# Editing an antibody Fv against an HNH domain-containing protein

A site rich in carboxylates and amides poses a chemical problem: a binder must replace the hydrogen bonds these groups make with water, while finding purchase on a few nonpolar side chains. Here the site spans helices and loops of an HNH domain-containing protein from a marine sediment metagenome. Every structure and binding outcome below is computed rather than measured.

Target: MKQTPLRPVSKKQSKELAVRTSLKRELLDECDHTCMTCNNLRLDFRGLSLSHVIALGSGGKTTRENCLIECYPCHDEYEKHAERRPEWQKVKFNIE

Starting Fv: VH: DVQLQESGPSLVKPSQTLSLTCSVTGDSIKLKPLSWIRKFPGNRLEYMGYVNFAGDAEYNPSLKSRISITRDTSKNQYYLDLNSVTTEDTATYYCANRSLAYWGQGTLVTVSA VL: DIVLTQSPATLSVTPGNSVSLSCRASQSISNNLHWYQQKSHESPRLLIKFATTLESGIPSRFSGSGSGTDFTLSINSVETEDFGMYFCQQSYTNLFTFGGGTKLEIK

Backbone model:
């Protein structure tokens, strides 16, 4: 019986993962490991993540112009309700 | 590594504005959220407020409209202004990062006639 | 405001003995509680973050426990360099508050 070969991460996927890791590290350092949206140090059960304002699946890019550090509650809230984001984010990310 | 250093006058007269500067050296803390804290005689610590990544500030309500925390990103400096001081504002003033993991050495400010 | 109440106000200990310092919050703050040491003429030094996590470079004789409203800093086998003030600080709200402190002094 033939075993399905394990597929390596594509060169494109490997580059994307490296870009995400590098950008997250830079932004975490810049925000002193705080949520850029709520400013809270409070450790939620999931910590801080690199959030895409326009999702990758919707054509968003992993760049400083489309990413920020957010706790999960802020990511979840403002993915659904971008209009409620702080004013500085609406300006930075061109959100109406 | 990062270094924080407070500077400003050590003596301020009542009713004047206390103005302090926090100078940041090192490479990784530039444009980061920064806090101001003071310690009163008798070892009581008070968090005064912070300026965030985007330059917006939030202040301890006990300081009401007397406080302003600002920054100049081109100089890697953060500023504390406390208006209308009284002798009760005599304290050692510290700047620190947002998480309070890095602190300046502190500067004693005495408010006296 | 979230009030942090530290007890005792002063704790006298012979080097080599172990101690525990208490911090109680006026409401639940989950694990958003941090511990600092401040010796004379020095700035505060972060010891424990998020109730239980030892900060890098801090001796392992320091440990933290608790969550919610009751928190403890423990020092196993106190050394002479450990005396000074100890403060707890909450980060549950964006405007932090500190406890009143516990003075650890040599008996």
């Amino acid at each position: 019986m033939k075993q399905t070969p394990l597929r390596p991460v594509s060169k494109k996927q490997s580059k994307e993962l490296a870009v995400r890791t590098s950008l997250k590290r830079e932004l975490l350092d810049e925000c002193d490991h705080t949520c850029m949206t709520c400013n809270n140090l409070r450790l939620d059960f999931r910590g801080l993540s690199l959030s895409h304002v326009i999702a990758l699946g919707s054509g968003g890019k992993t760049t400083r112009e489309n990413c920020l550090i957010e706790c999960y509650p802020c990511h979840d809230e403002y993915e659904k309700h971008a209009e409620r984001r702080p004013e500085w984010q609406k300006v930075k990310f061109n959100i109406e | 590594d990062v270094q924080l250093q407070e500077s400003g006058p050590s003596l301020v007269k009542p009713s004047q504005t206390l103005s302090l500067t926090c100078s940041v050296t090192g490479d990784s803390i530039k444009l980061k959220p920064l806090s101001w804290i003071r310690k009163f005689p008798g070892n009581r610590l008070e968090y005064m407020g912070y300026v965030n990544f985007a330059g917006d500030a939030e202040y301890n309500p006990s300081l009401k409209s007397r406080i302003s925390i600002t920054r100049d990103t081109s100089k890697n400096q953060y500023y504390l202004d406390l208006n209308s001081v009284t002798t009760e504002d005599t304290a050692t003033y510290y700047c620190a990062n947002r998480s309070l993991a890095y602190w300046g050495q502190g500067t004693l400010v005495t408010v006296s006639a | 405001d979230i009030v942090l109440t530290q007890s005792p106000a002063t704790l006298s200990v012979t080097p080599g003995n172990s101690v525990s310092l208490s911090c109680r919050a006026s409401q639940s703050i989950s694990n958003n509680l941090h511990w600092y040491q401040q010796k004379s003429h020095e700035s505060p030094r972060l010891l424990i973050k998020f109730a239980t996590t030892l900060e890098s470079g801090i001796p392992s004789r320091f440990s933290g426990s608790g969550s919610g409203t009751d928190f403890t800093l423990s020092i196993n086998s106190v050394e002479t360099e450990d005396f000074g003030m100890y403060f707890c600080q909450q980060s549950y709200t964006n405007l932090f508050t500190f406890g009143g402190g516990t003075k650890l002094e040599i008996k």

The prefixes H: and L: mark the binder's heavy and light chains, each numbered sequentially, and unprefixed residues belong to the target. Each variant is built on and compared with the current lead, initially the starting Fv. Edits are carried forward only where stated.

## H:L31V + H:P33T + H:Y50E

H:Leu31 grazes Glu30, H:Pro33 rests against Cys31 and Asp32, and H:Tyr50 lies against Asn39. Replacing all three is predicted to impair binding severely. No reliable binding mode emerges, and the edits' effects cannot be separated.

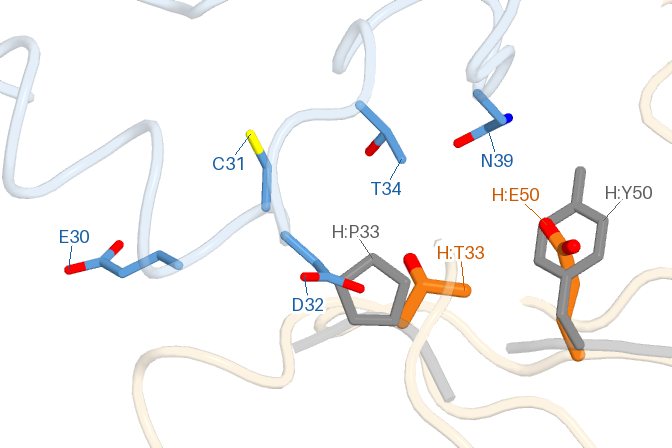
H:P33T and H:Y50E are overlaid on the earlier pose, with old side chains gray, new ones orange, and target residues including Cys31, Asp32 and Asn39 blue. The close-ups each come from a single predicted structure, whose polar contacts are dashed; a bond that most other predictions lack is treated as absent in the text.

## H:L31F

An aromatic ring replaces H:Leu31, which only just reaches Glu30. The variant comes out behind in the prediction. Phenylalanine adds no contact, and hydrogen bonds from H:Lys32 to Asp29, H:Asn52 to Asn39 and L:Tyr92 to Asn40 disappear, suggesting that its bulk shifts the fit.

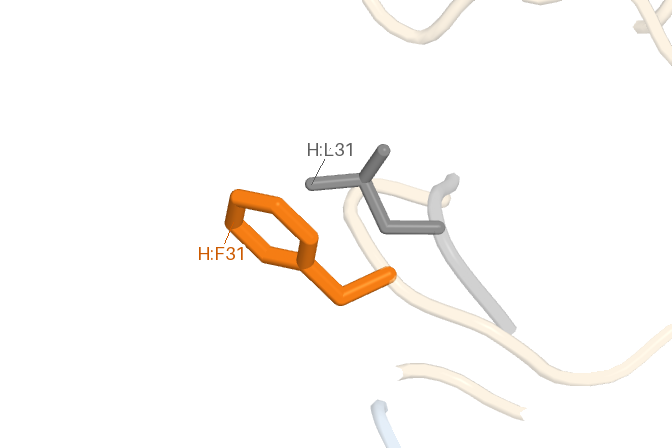
H:L31F is shown with no target residue near enough to draw.

## H:K32M + H:P33Y + L:N32S

H:Lys32 forms a salt bridge with Asp29, H:Pro33 meets Cys31 and Asp32, and L:Asn32 touches Arg42. These edits are predicted to weaken binding greatly. The complex cannot be placed with confidence; crowding at the proline's position is one possible cause.

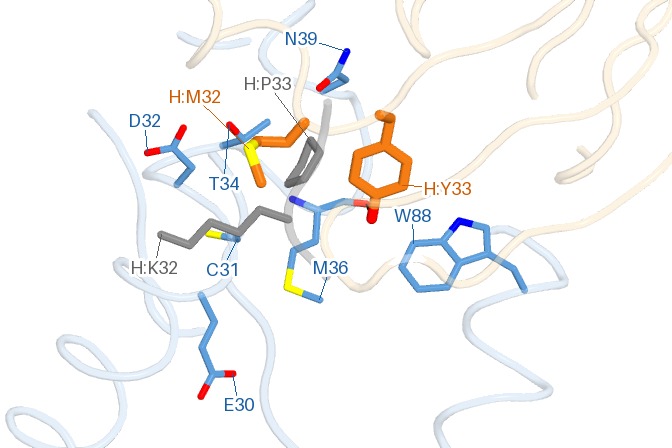
H:P33Y and H:K32M appear with target residues including Glu30, Cys31 and Asp32.

## H:K32F + H:D56S

Besides its salt bridge, H:Lys32 bonds to the Asp29 backbone and contacts Glu30, while H:Asp56 skims Trp88. The pair is predicted to improve binding and becomes the current lead. H:Phe32 only brushes Asp29, Glu30 and Asp32, and H:Ser56 holds no steady contact. The contacts do not explain the gain, but the salt bridge appears dispensable.

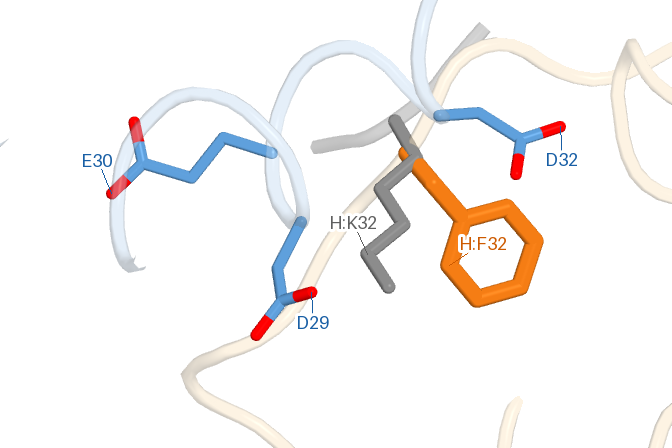
H:K32F is shown with Asp29, Glu30 and Asp32.

## L:Y92V

Valine replaces L:Tyr92, which leans on Arg42. Predicted binding is essentially unchanged, and the current lead stands. The valine backbone bonds to Asn40, perhaps offsetting lost packing against Arg42 and Leu41.

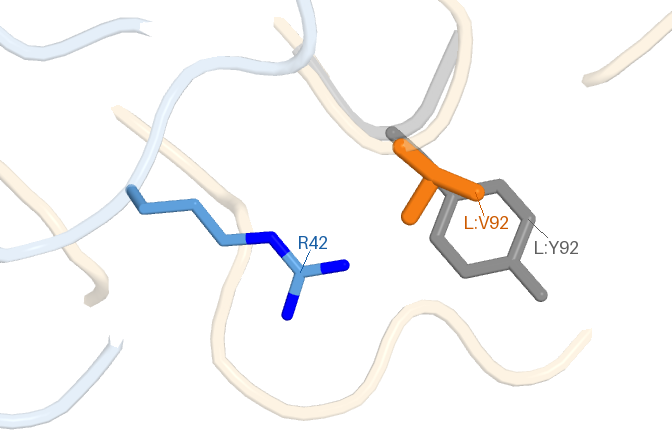
L:Y92V is shown with Arg42.

## H:L31P + H:Y50S + L:F96K

H:Leu31 lies at the edge of Glu30, H:Tyr50 against Asn39 and L:Phe96 against Leu41. The variant falls far behind in the prediction, with no dependable pose. A charge beside nonpolar Leu41 could be costly, as could the other edits.

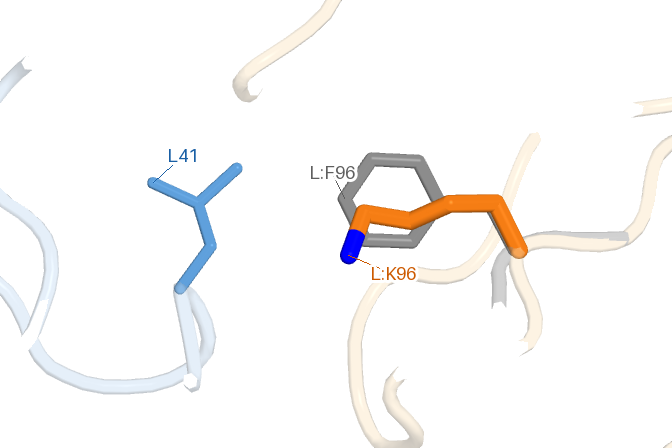
L:F96K is overlaid on the earlier pose beside Leu41.

## L:N94A

This edit removes the amide of L:Asn94, a residue that bonds to the Cys38 backbone and contacts Asn39. It is predicted to weaken binding sharply. Alanine merely grazes Cys38 and Asn40, and new packing of L:Phe50 against Leu41 does not compensate. The amide probably anchors this target loop.

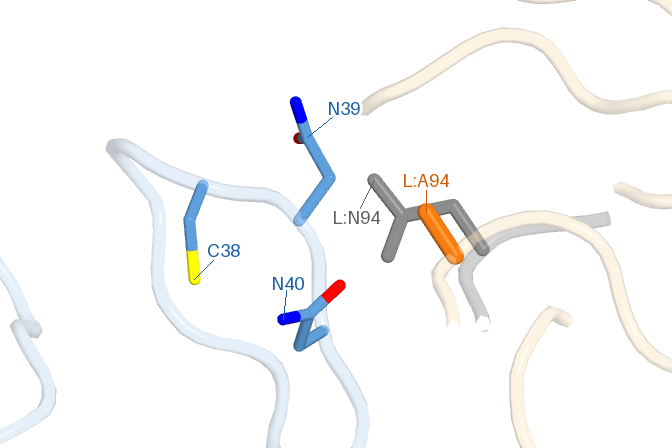
L:N94A is shown with Cys38, Asn39 and Asn40.

## H:S99V + L:F50E

H:Ser99 bonds to Asp32 through both backbone and hydroxyl and touches Leu41; L:Phe50 skims Leu41, Arg42 and Leu43. The edits are predicted to impair binding heavily. No trustworthy pose remains, and loss of the hydroxyl may contribute.

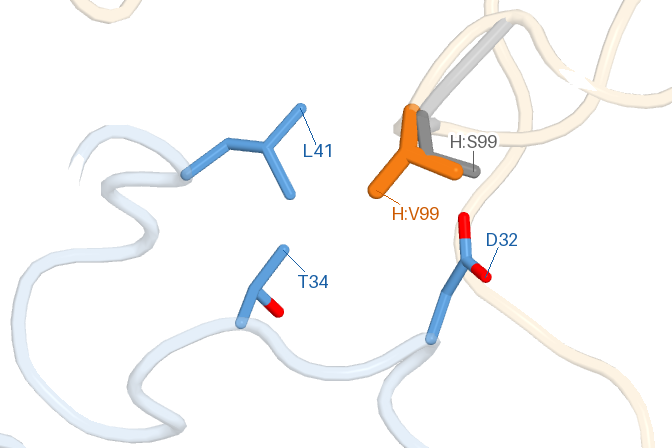
H:S99V is overlaid on the earlier pose with Asp32, Thr34 and Leu41.

## H:P33E

Glutamate replaces the proline that sits against Cys31 and Asp32. The variant comes out far behind in the prediction. The binder adopts a different pose, with H:Glu33 bonded to Asn40. A longer, negative side chain probably cannot occupy the proline's place beside acidic Asp32.

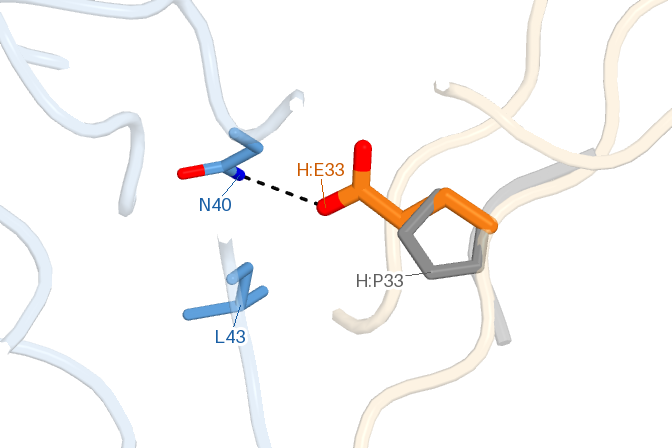
H:P33E is shown with Asn40 and Leu43, the old binder overlaid on the new pose.

## H:F53Y

A hydroxyl is added to H:Phe53, which nestles against Cys31, Met36 and Trp88. The edit is predicted to strengthen binding and joins the current lead. Tyrosine keeps those contacts and reaches Glu30, while H:Asn52 gains packing against Asn39. A ring with a polar tip plausibly suits a nonpolar patch with an acidic rim.

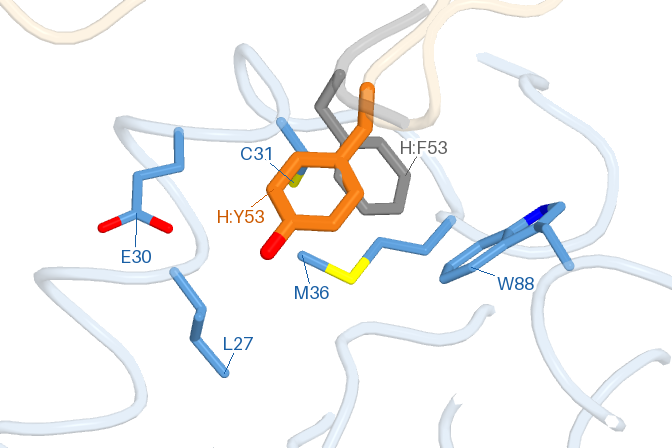
H:F53Y is shown with Leu27, Glu30, Cys31, Met36 and Trp88.

## H:L31V + H:S99Q

H:Leu31 has marginal contact with Glu30, whereas H:Ser99 engages Asp32 and Leu41. Changing both is predicted to weaken binding greatly. The pose becomes uncertain, possibly because glutamine outgrows the serine's space, though this pair does not isolate the cause.

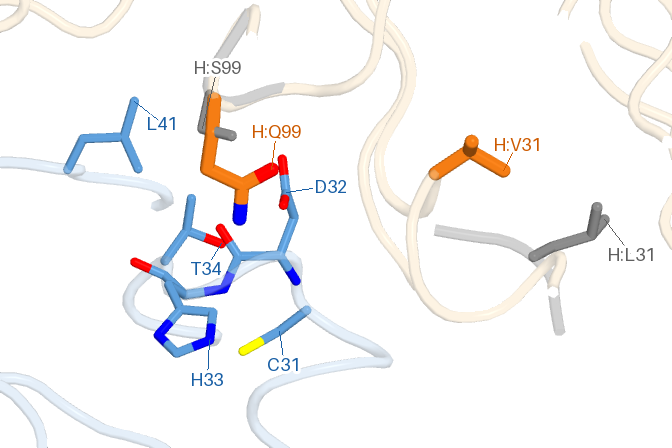
H:S99Q and H:L31V are overlaid on the earlier pose near Asp32, Thr34 and Leu41.

## H:L31F + H:F32H + H:Y50E

H:Leu31 grazes Glu30, H:Phe32 grazes Asp29 and Glu30, and H:Tyr50 rests on Asn39. The prediction puts this variant far behind. H:Phe31 and H:His32 remain peripheral, H:Glu50 loses Asn39, and H:Lys30 loses a salt bridge to Glu30, along with a like-charge approach to Arg64. The missing tyrosine ring is one plausible contributor.

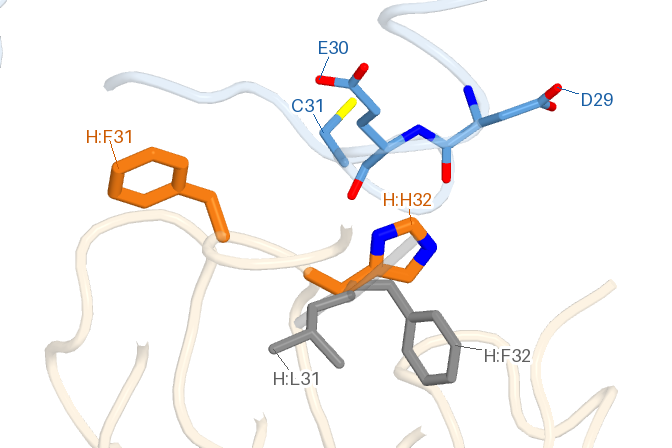
H:F32H and H:L31F are shown with Asp29, Glu30 and Cys31.

## H:Y50S + L:F96Y

H:Tyr50 and L:Phe96 press against Asn39 and Leu41, respectively. Together the edits are predicted to impair binding severely. Serine makes no stable contact, the new tyrosine hardly reaches Leu41, and L:Asn94 loses its packing against Asn39. Support for this target loop seems to erode, through either edit or both.

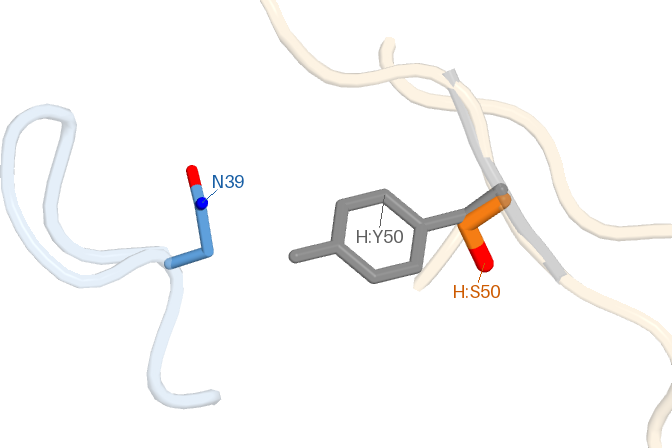
H:Y50S is shown with Asn39.

## H:A101N

Asparagine replaces H:Ala101, which has no lasting target contact. The variant comes out about level in the prediction and is not retained. Asparagine also stays clear of the target. H:Ser99 gains a bond to the Asp32 backbone while H:Lys30 loses Glu30, changes that may cancel.

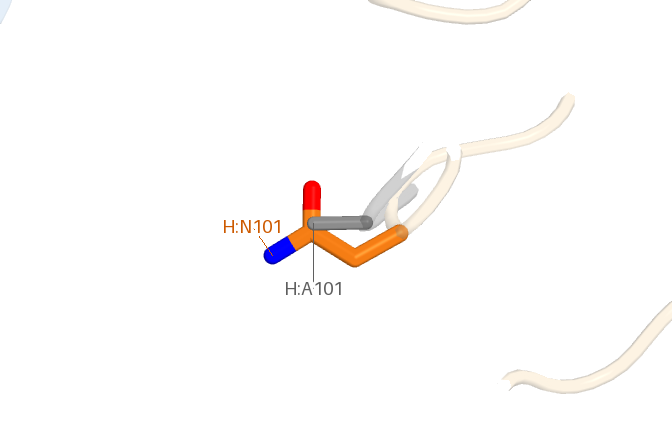
H:A101N is shown with no target residue in drawing range.

## H:S99Q

Glutamine replaces the serine that bonds to Asp32 and touches Leu41, this time as the sole edit. It is predicted to weaken binding drastically, leaving no reliable pose. This edit alone could therefore account for the result of its pairing with H:L31V.

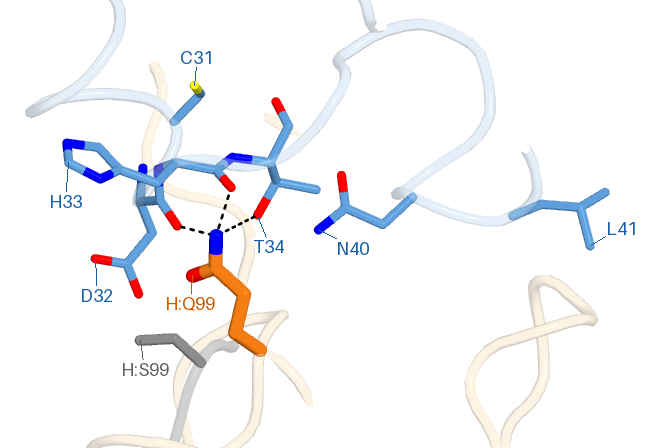
H:S99Q appears with target residues including Asp32, Thr34 and Leu41.

## H:L31V + H:F32K + H:R98K

H:Leu31 and H:Phe32 lie loosely near Glu30. H:Arg98 contacts Asp32 and Thr34, bonding to Asp32 through its backbone and to the Asn39 backbone through its side chain. The variant comes out ahead in the prediction and becomes the current lead.

H:Val31 now packs against Asp32, and the restored H:Lys32 bonds backbone to backbone with Glu30. H:Lys98 keeps the Asp32 bond and Thr34 contact but gives up Asn39. L:Tyr92 and L:Asn94 gain bonds to Asn40, while H:Lys30 leaves Glu30 and Arg64. The gain may reflect better seating on the target loop, with no single edit shown to be responsible.

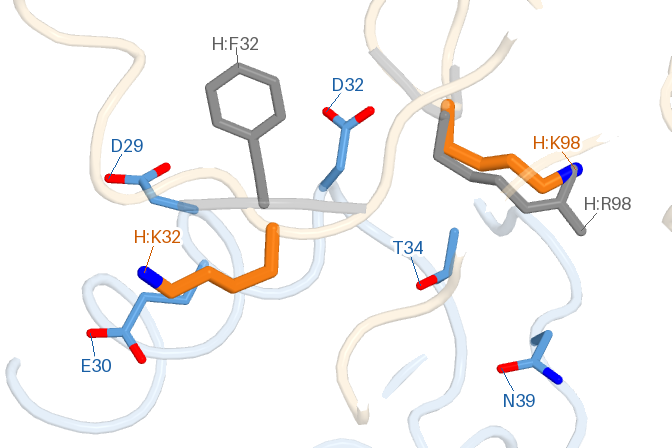
H:R98K and H:F32K are shown with Asp29, Glu30, Asp32, Thr34 and Asn39.

## H:S99Q alongside H:Lys98

In the current lead, H:Ser99 still holds Asp32 and touches Leu41. Glutamine here is predicted to impair binding severely. Again no credible pose forms, suggesting a need for a small side chain whichever basic residue precedes it.

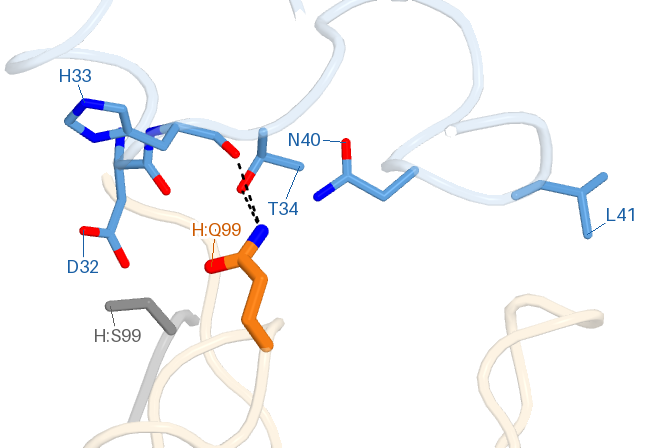
H:S99Q is shown with Asp32, His33, Thr34, Asn40 and Leu41.

## L:N31W + L:N94L

L:Asn31 brushes Leu43, while L:Asn94 bonds to Cys38 and Asn40 and contacts Asn39. The pair lands far behind in the prediction. Tryptophan only skims Phe45, and leucine meets Asn39 and Asn40 without hydrogen bonds. H:Val31 also loses its Asp32 packing and L:Tyr92 its Asn40 bond. As with L:N94A, the missing amide is a likely cause.

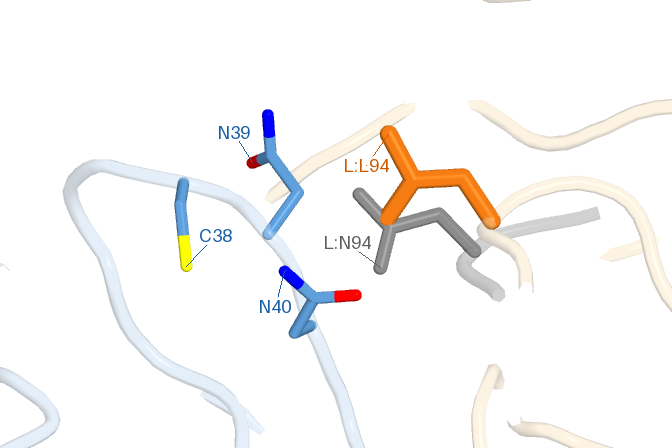
L:N94L is shown with Cys38, Asn39 and Asn40.

## The final design and what the target favors

The best design carries H:L31V + H:F53Y + H:D56S + H:R98K, with H:Lys32 restored. It comes out far ahead of the starting Fv in the prediction, and its interface is modelled with confidence.

Final Fv: VH: DVQLQESGPSLVKPSQTLSLTCSVTGDSIKVKPLSWIRKFPGNRLEYMGYVNYAGSAEYNPSLKSRISITRDTSKNQYYLDLNSVTTEDTATYYCANKSLAYWGQGTLVTVSA VL: DIVLTQSPATLSVTPGNSVSLSCRASQSISNNLHWYQQKSHESPRLLIKFATTLESGIPSRFSGSGSGTDFTLSINSVETEDFGMYFCQQSYTNLFTFGGGTKLEIK

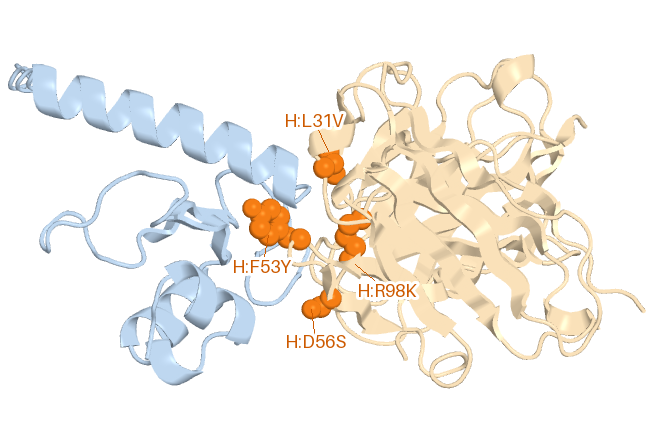
The final complex shows the target in pale blue and the binder in pale orange, with side chains that differ from the start as orange spheres.

The predictions favor short polar side chains at two anchors: H:Ser99, which joins H:Asn97 and the H:Lys98 backbone around Asp32, and L:Asn94, whose amide holds Cys38 and Asn40. They also favor compact H:Pro33 beside Cys31 and Asp32, and H:Tyr53 on the patch formed by Met36 and Trp88. Keeping H:Tyr50 against Asn39 and adopting H:Val31, H:Ser56 and H:Lys98 are supported only by combined edits.

The changes to avoid, by these predictions, are added bulk at H:99 or H:31, an acid at H:33 and loss of the amide at L:94. Despite the site's acidic residues, close fit and well-placed hydrogen bonds appear to matter more to modelled binding than salt bridges.